# Substitutions in a minibinder against an isochorismatase-like protein

The target is an isochorismatase-like domain-containing protein from Pseudomonadota.

Target sequence: MLIQASNSILIVIDVQAYFLDKLPACQRVKLVSRIAWLMRVAGYLDIPIIATAENIQDLGDLLPALKTLLPNSLPVFDKFSFGLLAQADIRKALEDVRKSEVVLVGMETDVCVAHSALQLHAAGYRPLVIADATASPEPNHVAGLKRMENAGIMITNTKGVFYEWVRDVPSAARLRNQLGPDLPTGLIL

Starting binder: SSEIEELIEFLRENGEDEAAEILEAIVAAYKAAGGDDDDDVNAIIDKFLYEMVYYLYVNAAERHQ

Structure prediction before any mutation:
């Protein structure tokens, strides 16, 4: 079943320098540009955004470039559990926004993303993991995607979720005009 | 450094010439301040990621105001 923008929340998981530093530079650029672009798409579609960062004191805050894209009303959650629902304040924030379709981007694919997707799925949410907007050092990224796929987690990419959200040609054209011509590095829509 | 040079080439191969110029300017500034871009790779890339995101959104905002 296609996801709907009106039922969606975007969650940006642990996009922190500590984790990014494990990736080749080209991969960091591709990841961050896709996440930033999806955050802009969410803003134009009135899709709420929640962001987390693991152990901010030791590992640093959410990447400053992405933090500027957050709505001022929502903090970056300091996360000490690998999965989102295992931490009470994050679980409550998710329950309070009342969205059933949870779009996951960020790091690391095989740990915090996978734990979150599996916990969300078990709790009755519909998690959708964005394969080219998640990352972990290979082969861990592919292993994380496979683990989630085998559990029945929906997996797509940046292009895929964009078109599921906009649904038709006029809406896609309007949103692309609002977003402007700059696409994430290496993305072909 | 070779990783930064590879990133510049990658950006240009993807038609991101303005982003590549931003990164080149950051490297030049680090070298002018006496820095070594081999020792500062992550710091240079982190600054580039910040400026790349702002460049994209500043241009988009100006076109959509």

All structures here are predictions, and the changes in binding are computed from them rather than measured.

## Trial 1: F10Y+L11K+E16Y

F10Y+L11K+E16Y is predicted to weaken binding greatly relative to the starting design, which remains the incumbent. In binder helix 1, Phe10 lies against the target's Cys26, Lys30 and Thr185, and Leu11 grazes Val29 and Thr185. The binder's loop residue Glu16 hydrogen-bonds to that threonine. The variant cannot be placed reliably, so the cause is uncertain, though putting a lysine's charge near nonpolar Val29 could be costly.

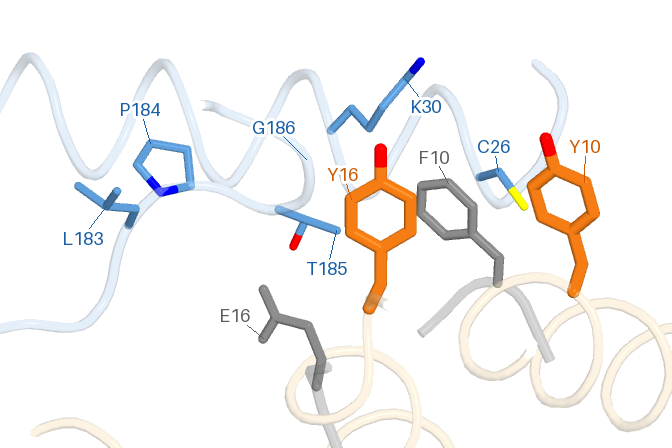
F10Y and E16Y overlaid on the incumbent's pose near target Cys26, Lys30 and Thr185, with old side chains gray, new ones orange and target residues blue. Dashes in these pictures mark polar contacts in a single prediction; the text counts only contacts that most of the models share.

## Trial 2: F10V+N42D

With F10V+N42D, predicted binding weakens sharply, and the pair is dropped. Valine offers much less surface than the binder's Phe10 ring. Asn42, in binder helix 3, touches target Asp21 and hydrogen-bonds to Arg28, so an aspartate there might be repelled by the first even while attracted to the second. No dependable pose emerges to test either idea.

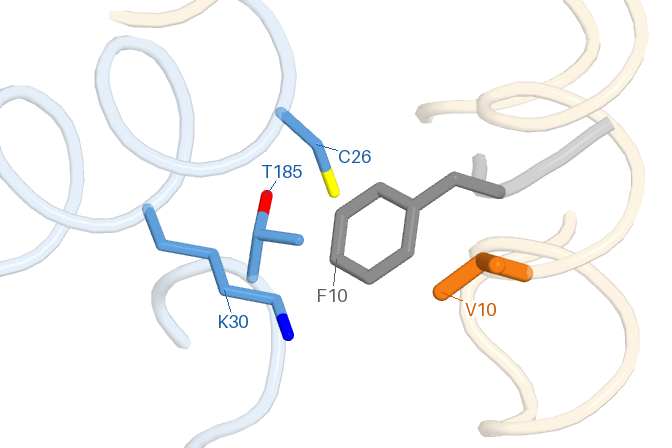
F10V beside target Cys26, Lys30 and Thr185.

## Trial 3: L49V+M52Y

L49V+M52Y leaves predicted binding about the same, and the incumbent stays. Both sites are in binder helix 3. The shorter Val49 keeps target Val32 but loses Val29, while Tyr52 keeps Val29 and gives up the methionine's contact with Ser33. A new salt bridge between binder Asp46 and target Arg28 may offset the lost packing.

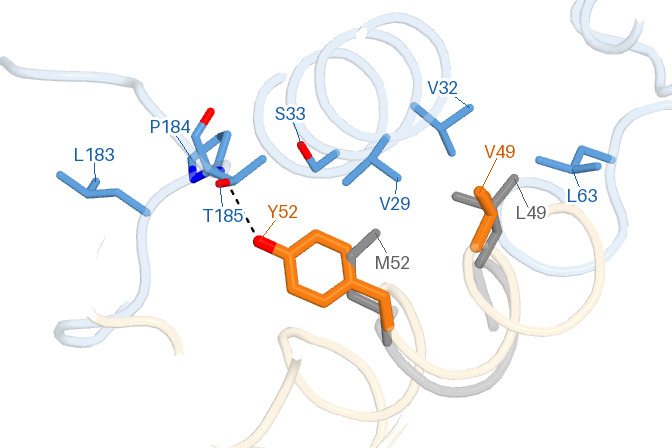
L49V and M52Y with target Val29, Val32 and Ser33.

## Trial 4: L7Y+E16D+F48A

L7Y+E16D+F48A is predicted to weaken binding severely and is discarded. In the incumbent, Leu7 of helix 1 covers target Ala25, Cys26 and Val29, and Phe48 of helix 3 meets the same valine. Tyrosine might crowd this patch, alanine might uncover it, and the shorter Asp16 might miss target Thr185. Without a trustworthy pose, these remain guesses.

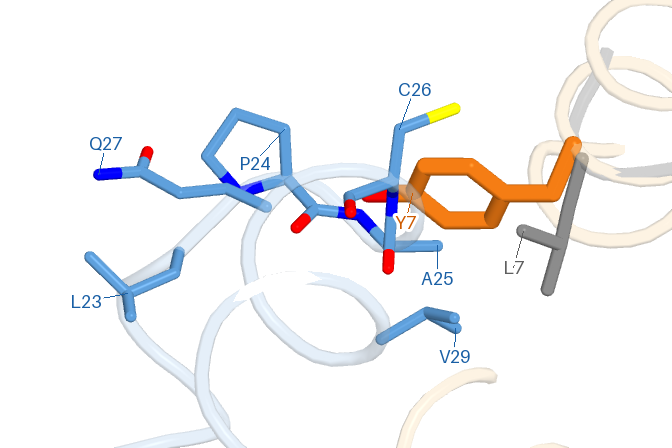
L7Y overlaid on the incumbent's pose near target Ala25, Cys26 and Val29.

## Trial 5: E16F+V53F

For E16F+V53F, the prediction is much weaker binding, so neither is kept. Phenylalanine cannot make the side-chain hydrogen bond from binder Glu16 to target Thr185. Val53, in binder helix 3, fits against target Ala36 and Ala65, where a ring may be too bulky, although the variant's placement is unresolved.

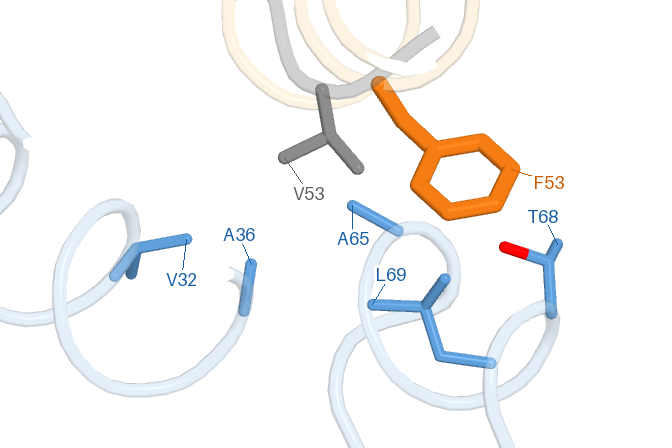
V53F overlaid on the incumbent's pose near target Ala36, Ala65 and Leu69.

## Trial 6: L7Y+N42Y

L7Y+N42Y is expected to weaken binding greatly and is set aside. It replaces the binder's Leu7 beside target Ala25 and its Asn42, the partner of target Arg28, and yields no credible pose. Both Tyr7 variants fare badly, which suggests limited room there, but neither isolates that substitution.

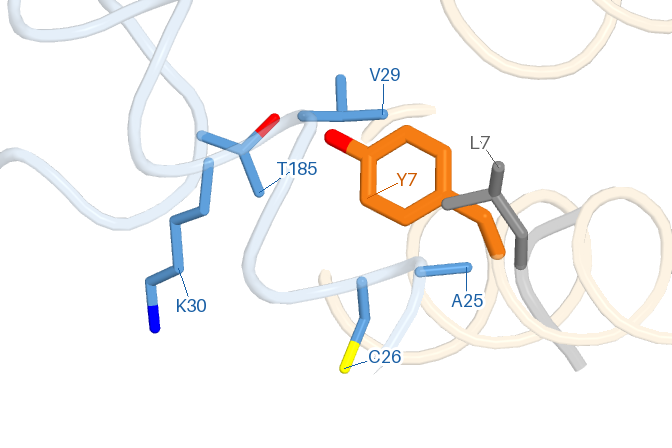
L7Y among target Ala25, Cys26, Val29 and Lys30.

## Trial 7: E3M+Y54E

Modelled binding weakens steeply with E3M+Y54E, and the incumbent stands. Glu3, in binder helix 1, hydrogen-bonds to the backbone of target Ala25, a role methionine is poorly equipped to fill. Tyr54 in binder helix 3 has no persistent target contact. The lost hydrogen bond is therefore a plausible cause, but the variant's own contacts cannot be read reliably.

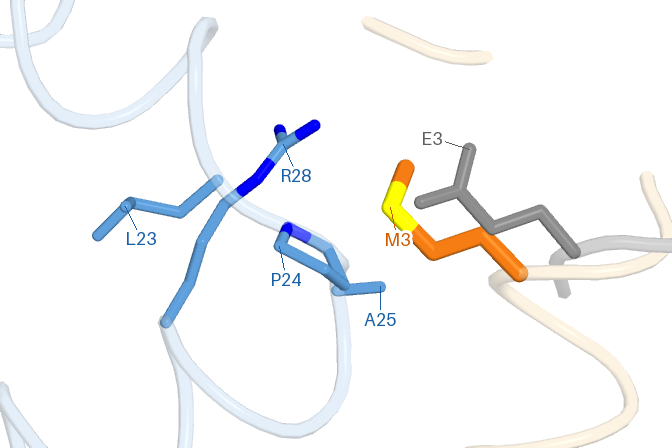
E3M overlaid on the incumbent's pose near target Pro24, Ala25 and Arg28.

## Trial 8: L49F+Y50F+A60I

L49F+Y50F+A60I is predicted to weaken binding by a wide margin and is not kept. Along binder helix 3, Leu49 meets target Val29 and Val32, Tyr50 rests on Pro64 and Ala65, and Ala60 just brushes Leu179. Extra bulk at 49 or 60 could disturb the seating of the helix, though no clear pose supports this.

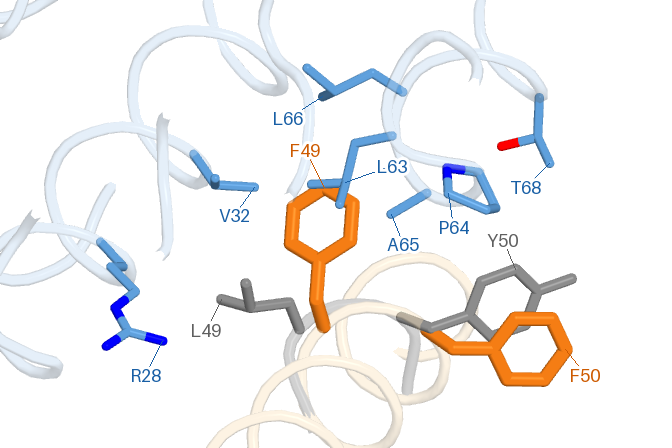
Y50F and L49F overlaid on the incumbent's pose near target Val32, Pro64 and Ala65.

## Trial 9: F10Y+E16L+L56F

Predicted binding is essentially unchanged by F10Y+E16L+L56F, so the starting design continues. Binder Tyr10 keeps the phenylalanine's partners, and Phe56 in helix 3 touches target Asp182 as leucine does. Leu16 still meets target Thr185 but loses the hydrogen bond. Gains elsewhere may compensate: binder Tyr57 reaches target Ser33 and makes a backbone hydrogen bond to Arg40, while binder Val58 reaches target Leu69.

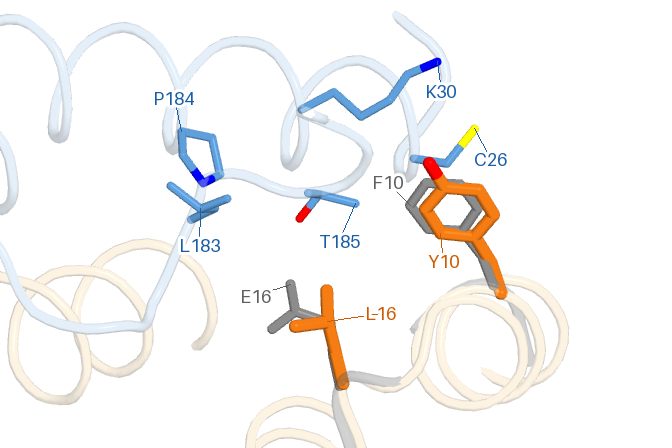
F10Y and E16L with target Cys26, Lys30 and Thr185.

## Trial 10: E3M+Y50I

E3M+Y50I weakens computed binding greatly and is dropped, with no convincing pose. The binder again loses the Glu3 carboxylate near the backbone of target Ala25, and branched isoleucine may fit poorly against target Pro64 and Ala65. A second large loss involving E3M casts suspicion on it without proving it responsible.

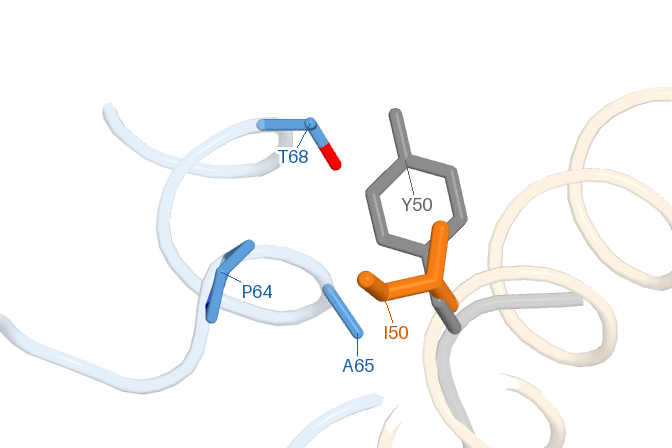
Y50I overlaid on the incumbent's pose near target Pro64, Ala65 and Thr68.

## Trial 11: F10Y+E16S

F10Y+E16S is predicted to strengthen binding, and this variant becomes the incumbent. Binder Tyr10 retains target Cys26, Lys30 and Thr185, while Ser16 hydrogen-bonds to Thr185 with a smaller, uncharged side chain. Binder Leu11 and Asn14 now settle against target Thr185 and Gly186, respectively, although binder Ile45 loses target Arg28.

Serine may let this part of the binder sit closer to the target loop. Tyr10 also appears in the neutral trial 9, so it does not guarantee a gain, and neither substitution is tested alone.

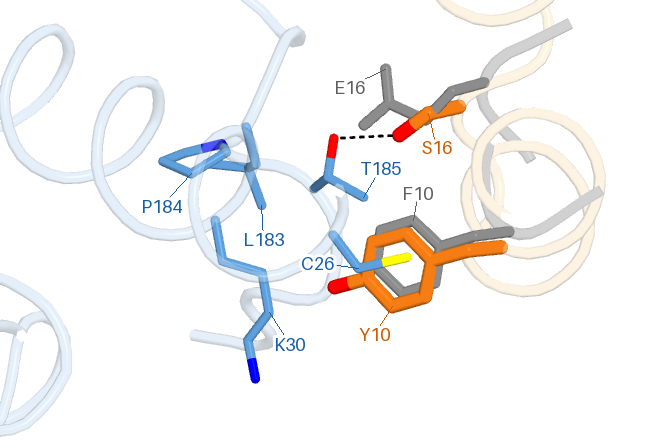
F10Y and E16S with target Cys26, Lys30 and Thr185.

## Trial 12: N14T+L49W+V53Y

Against the new incumbent, N14T+L49W+V53Y is predicted to weaken binding sharply and is discarded. Threonine replaces the helix 1 asparagine beside target Gly186. Large rings replace binder Leu49 and Val53, the latter now touching target Leu69 as well as Ala36 and Ala65. The variant has no reliable placement, but crowding would fit the earlier losses with phenylalanine at either site.

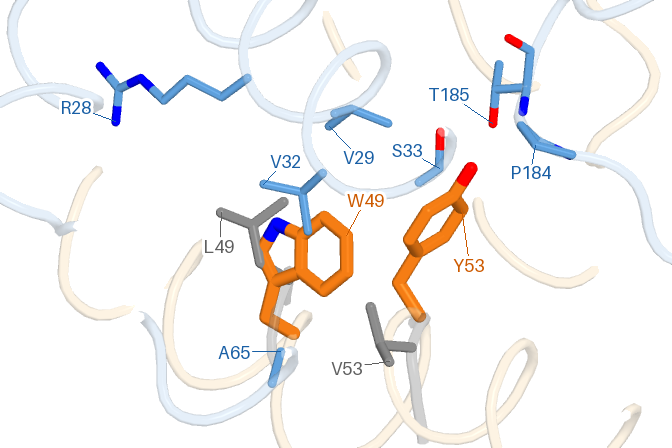
V53Y and L49W overlaid on the incumbent's pose near target Val29, Val32 and Ala65.

## Trial 13: N14D+Y50N+Y54V

N14D+Y50N+Y54V is predicted to strengthen binding greatly, and all three join the incumbent. Binder Asp14 turns a simple contact with target Gly186 into a hydrogen bond to its backbone. Asn50 keeps target Pro64 and Ala65, adds Leu63, and hydrogen-bonds to the Ala65 backbone, while Val54 only skims Ala65. Target Leu69 now meets binder Val58 instead of Val53, and binder Leu11 loses target Thr185.

Short polar side chains are well suited to pairing with exposed backbone groups. The new hydrogen bonds are thus a reasonable explanation, though the credit belongs to the combination.

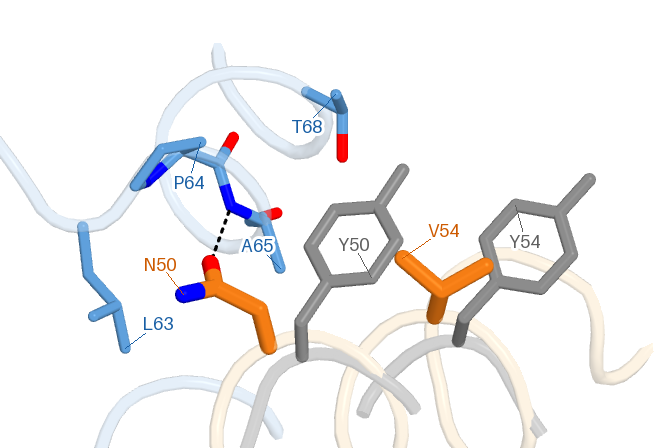
Y50N and Y54V with target Leu63, Pro64, Ala65 and Thr68.

## Trial 14: S16R+Y57F

S16R+Y57F weakens predicted binding and is not carried forward. Binder Ser16 has no lasting target contact in this incumbent, whereas Arg16 hydrogen-bonds to the backbone of target Leu183 and Pro184. In binder helix 3, Phe57 preserves the tyrosine's packing against target Ser33, Ala36, Trp37, Arg40 and Asp182. Lacking the hydroxyl, it touches Leu183 but no longer hydrogen-bonds to its backbone.

Binder Leu7 also loses target Ala25, while binder Glu18 is no longer close to the like-charged target Asp182. These mixed changes do not clearly explain the loss.

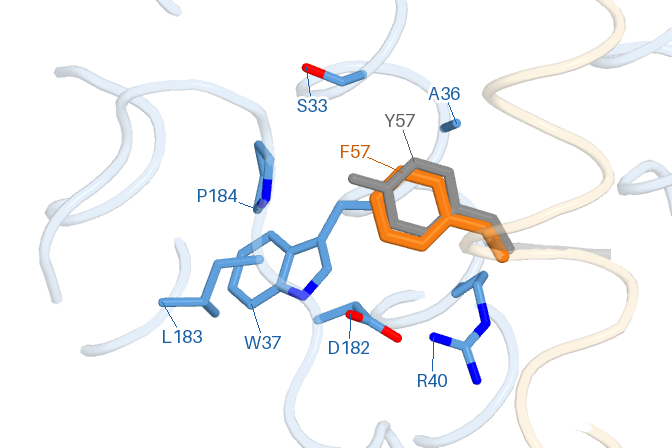
Y57F among target Ser33, Trp37, Arg40 and Leu183.

## Trial 15: D38E+Y57F+V58I

D38E+Y57F+V58I makes little difference to predicted binding, and the incumbent is retained. In binder helix 3, position 38 has no steady target partner either way, and Ile58 meets target Thr68 and Leu69 just as valine does. Phe57 again keeps the packing and loses the hydrogen bond to target Leu183. The hydroxyl appears dispensable here, which points toward Arg16, or its pairing with Phe57, as the trouble in trial 14.

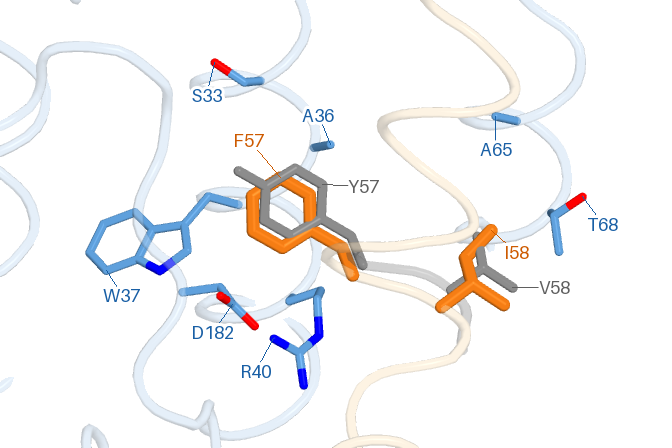
Y57F and V58I with target Trp37, Arg40, Thr68 and Asp182.

## Trial 16: D14N+I45M+D46L

With D14N+I45M+D46L, binding is predicted to weaken greatly, so the incumbent stays. Asn14 removes the binder carboxylate near the backbone of target Gly186. In binder helix 3, the replaced Ile45 rests on target Ala25, and Asp46 lightly touches Ala17. The loss is consistent with a useful Asp14, but with three substitutions and no dependable pose, the cause stays open.

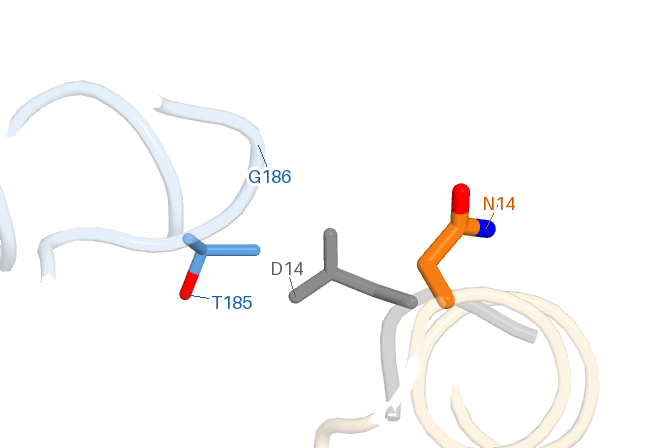
D14N overlaid on the incumbent's pose near target Thr185 and Gly186.

## Final design: F10Y+N14D+E16S+Y50N+Y54V

The best design comes from trial 13 and includes the substitutions of trial 11. Its interface is confidently modelled, and it is predicted to bind far more strongly than the starting design.

Final binder: SSEIEELIEYLREDGSDEAAEILEAIVAAYKAAGGDDDDDVNAIIDKFLNEMVVYLYVNAAERHQ

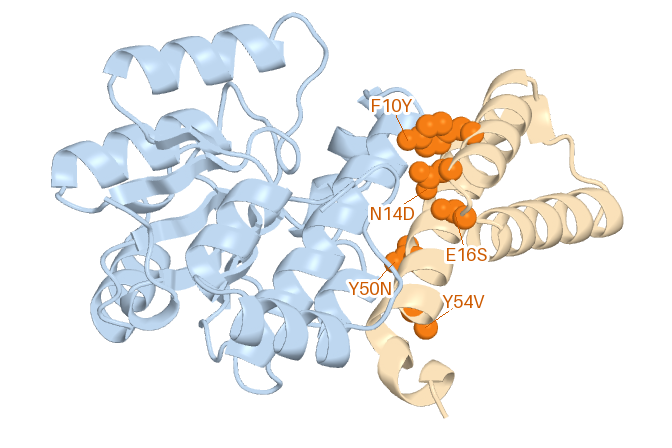
The whole final complex, with the target pale blue, the binder pale orange and the side chains that differ from the start as orange spheres.

## What the predictions favor

The predictions favor a nonpolar binder face, made of Leu7, Ile45, Phe48, Leu49, Met52 and Val53, along the target helix from Ala25 to Ala36. Aromatic rings suit binder position 10, by target Cys26 and Thr185, and position 57, by target Trp37 and Arg40. Phenylalanine and tyrosine both appear acceptable at each, and valine or isoleucine at 58 covers target Thr68 and Leu69.

Around this core, the favored binder side chains are polar: Asp14 for the backbone of target Gly186, Asn50 for that of Ala65, Glu3 for that of Ala25, and Asn42 for Arg28. The best design also has a small serine at 16 and keeps the salt bridge from its Arg63 to target Asp182.

The predictions argue against aromatic bulk at binder positions 7, 49 and 53, against shrinking the rings at 10 and 48, and against giving up Glu3, Asp14 or Asn42. Each of these cautions is inferred from substitutions made in combination.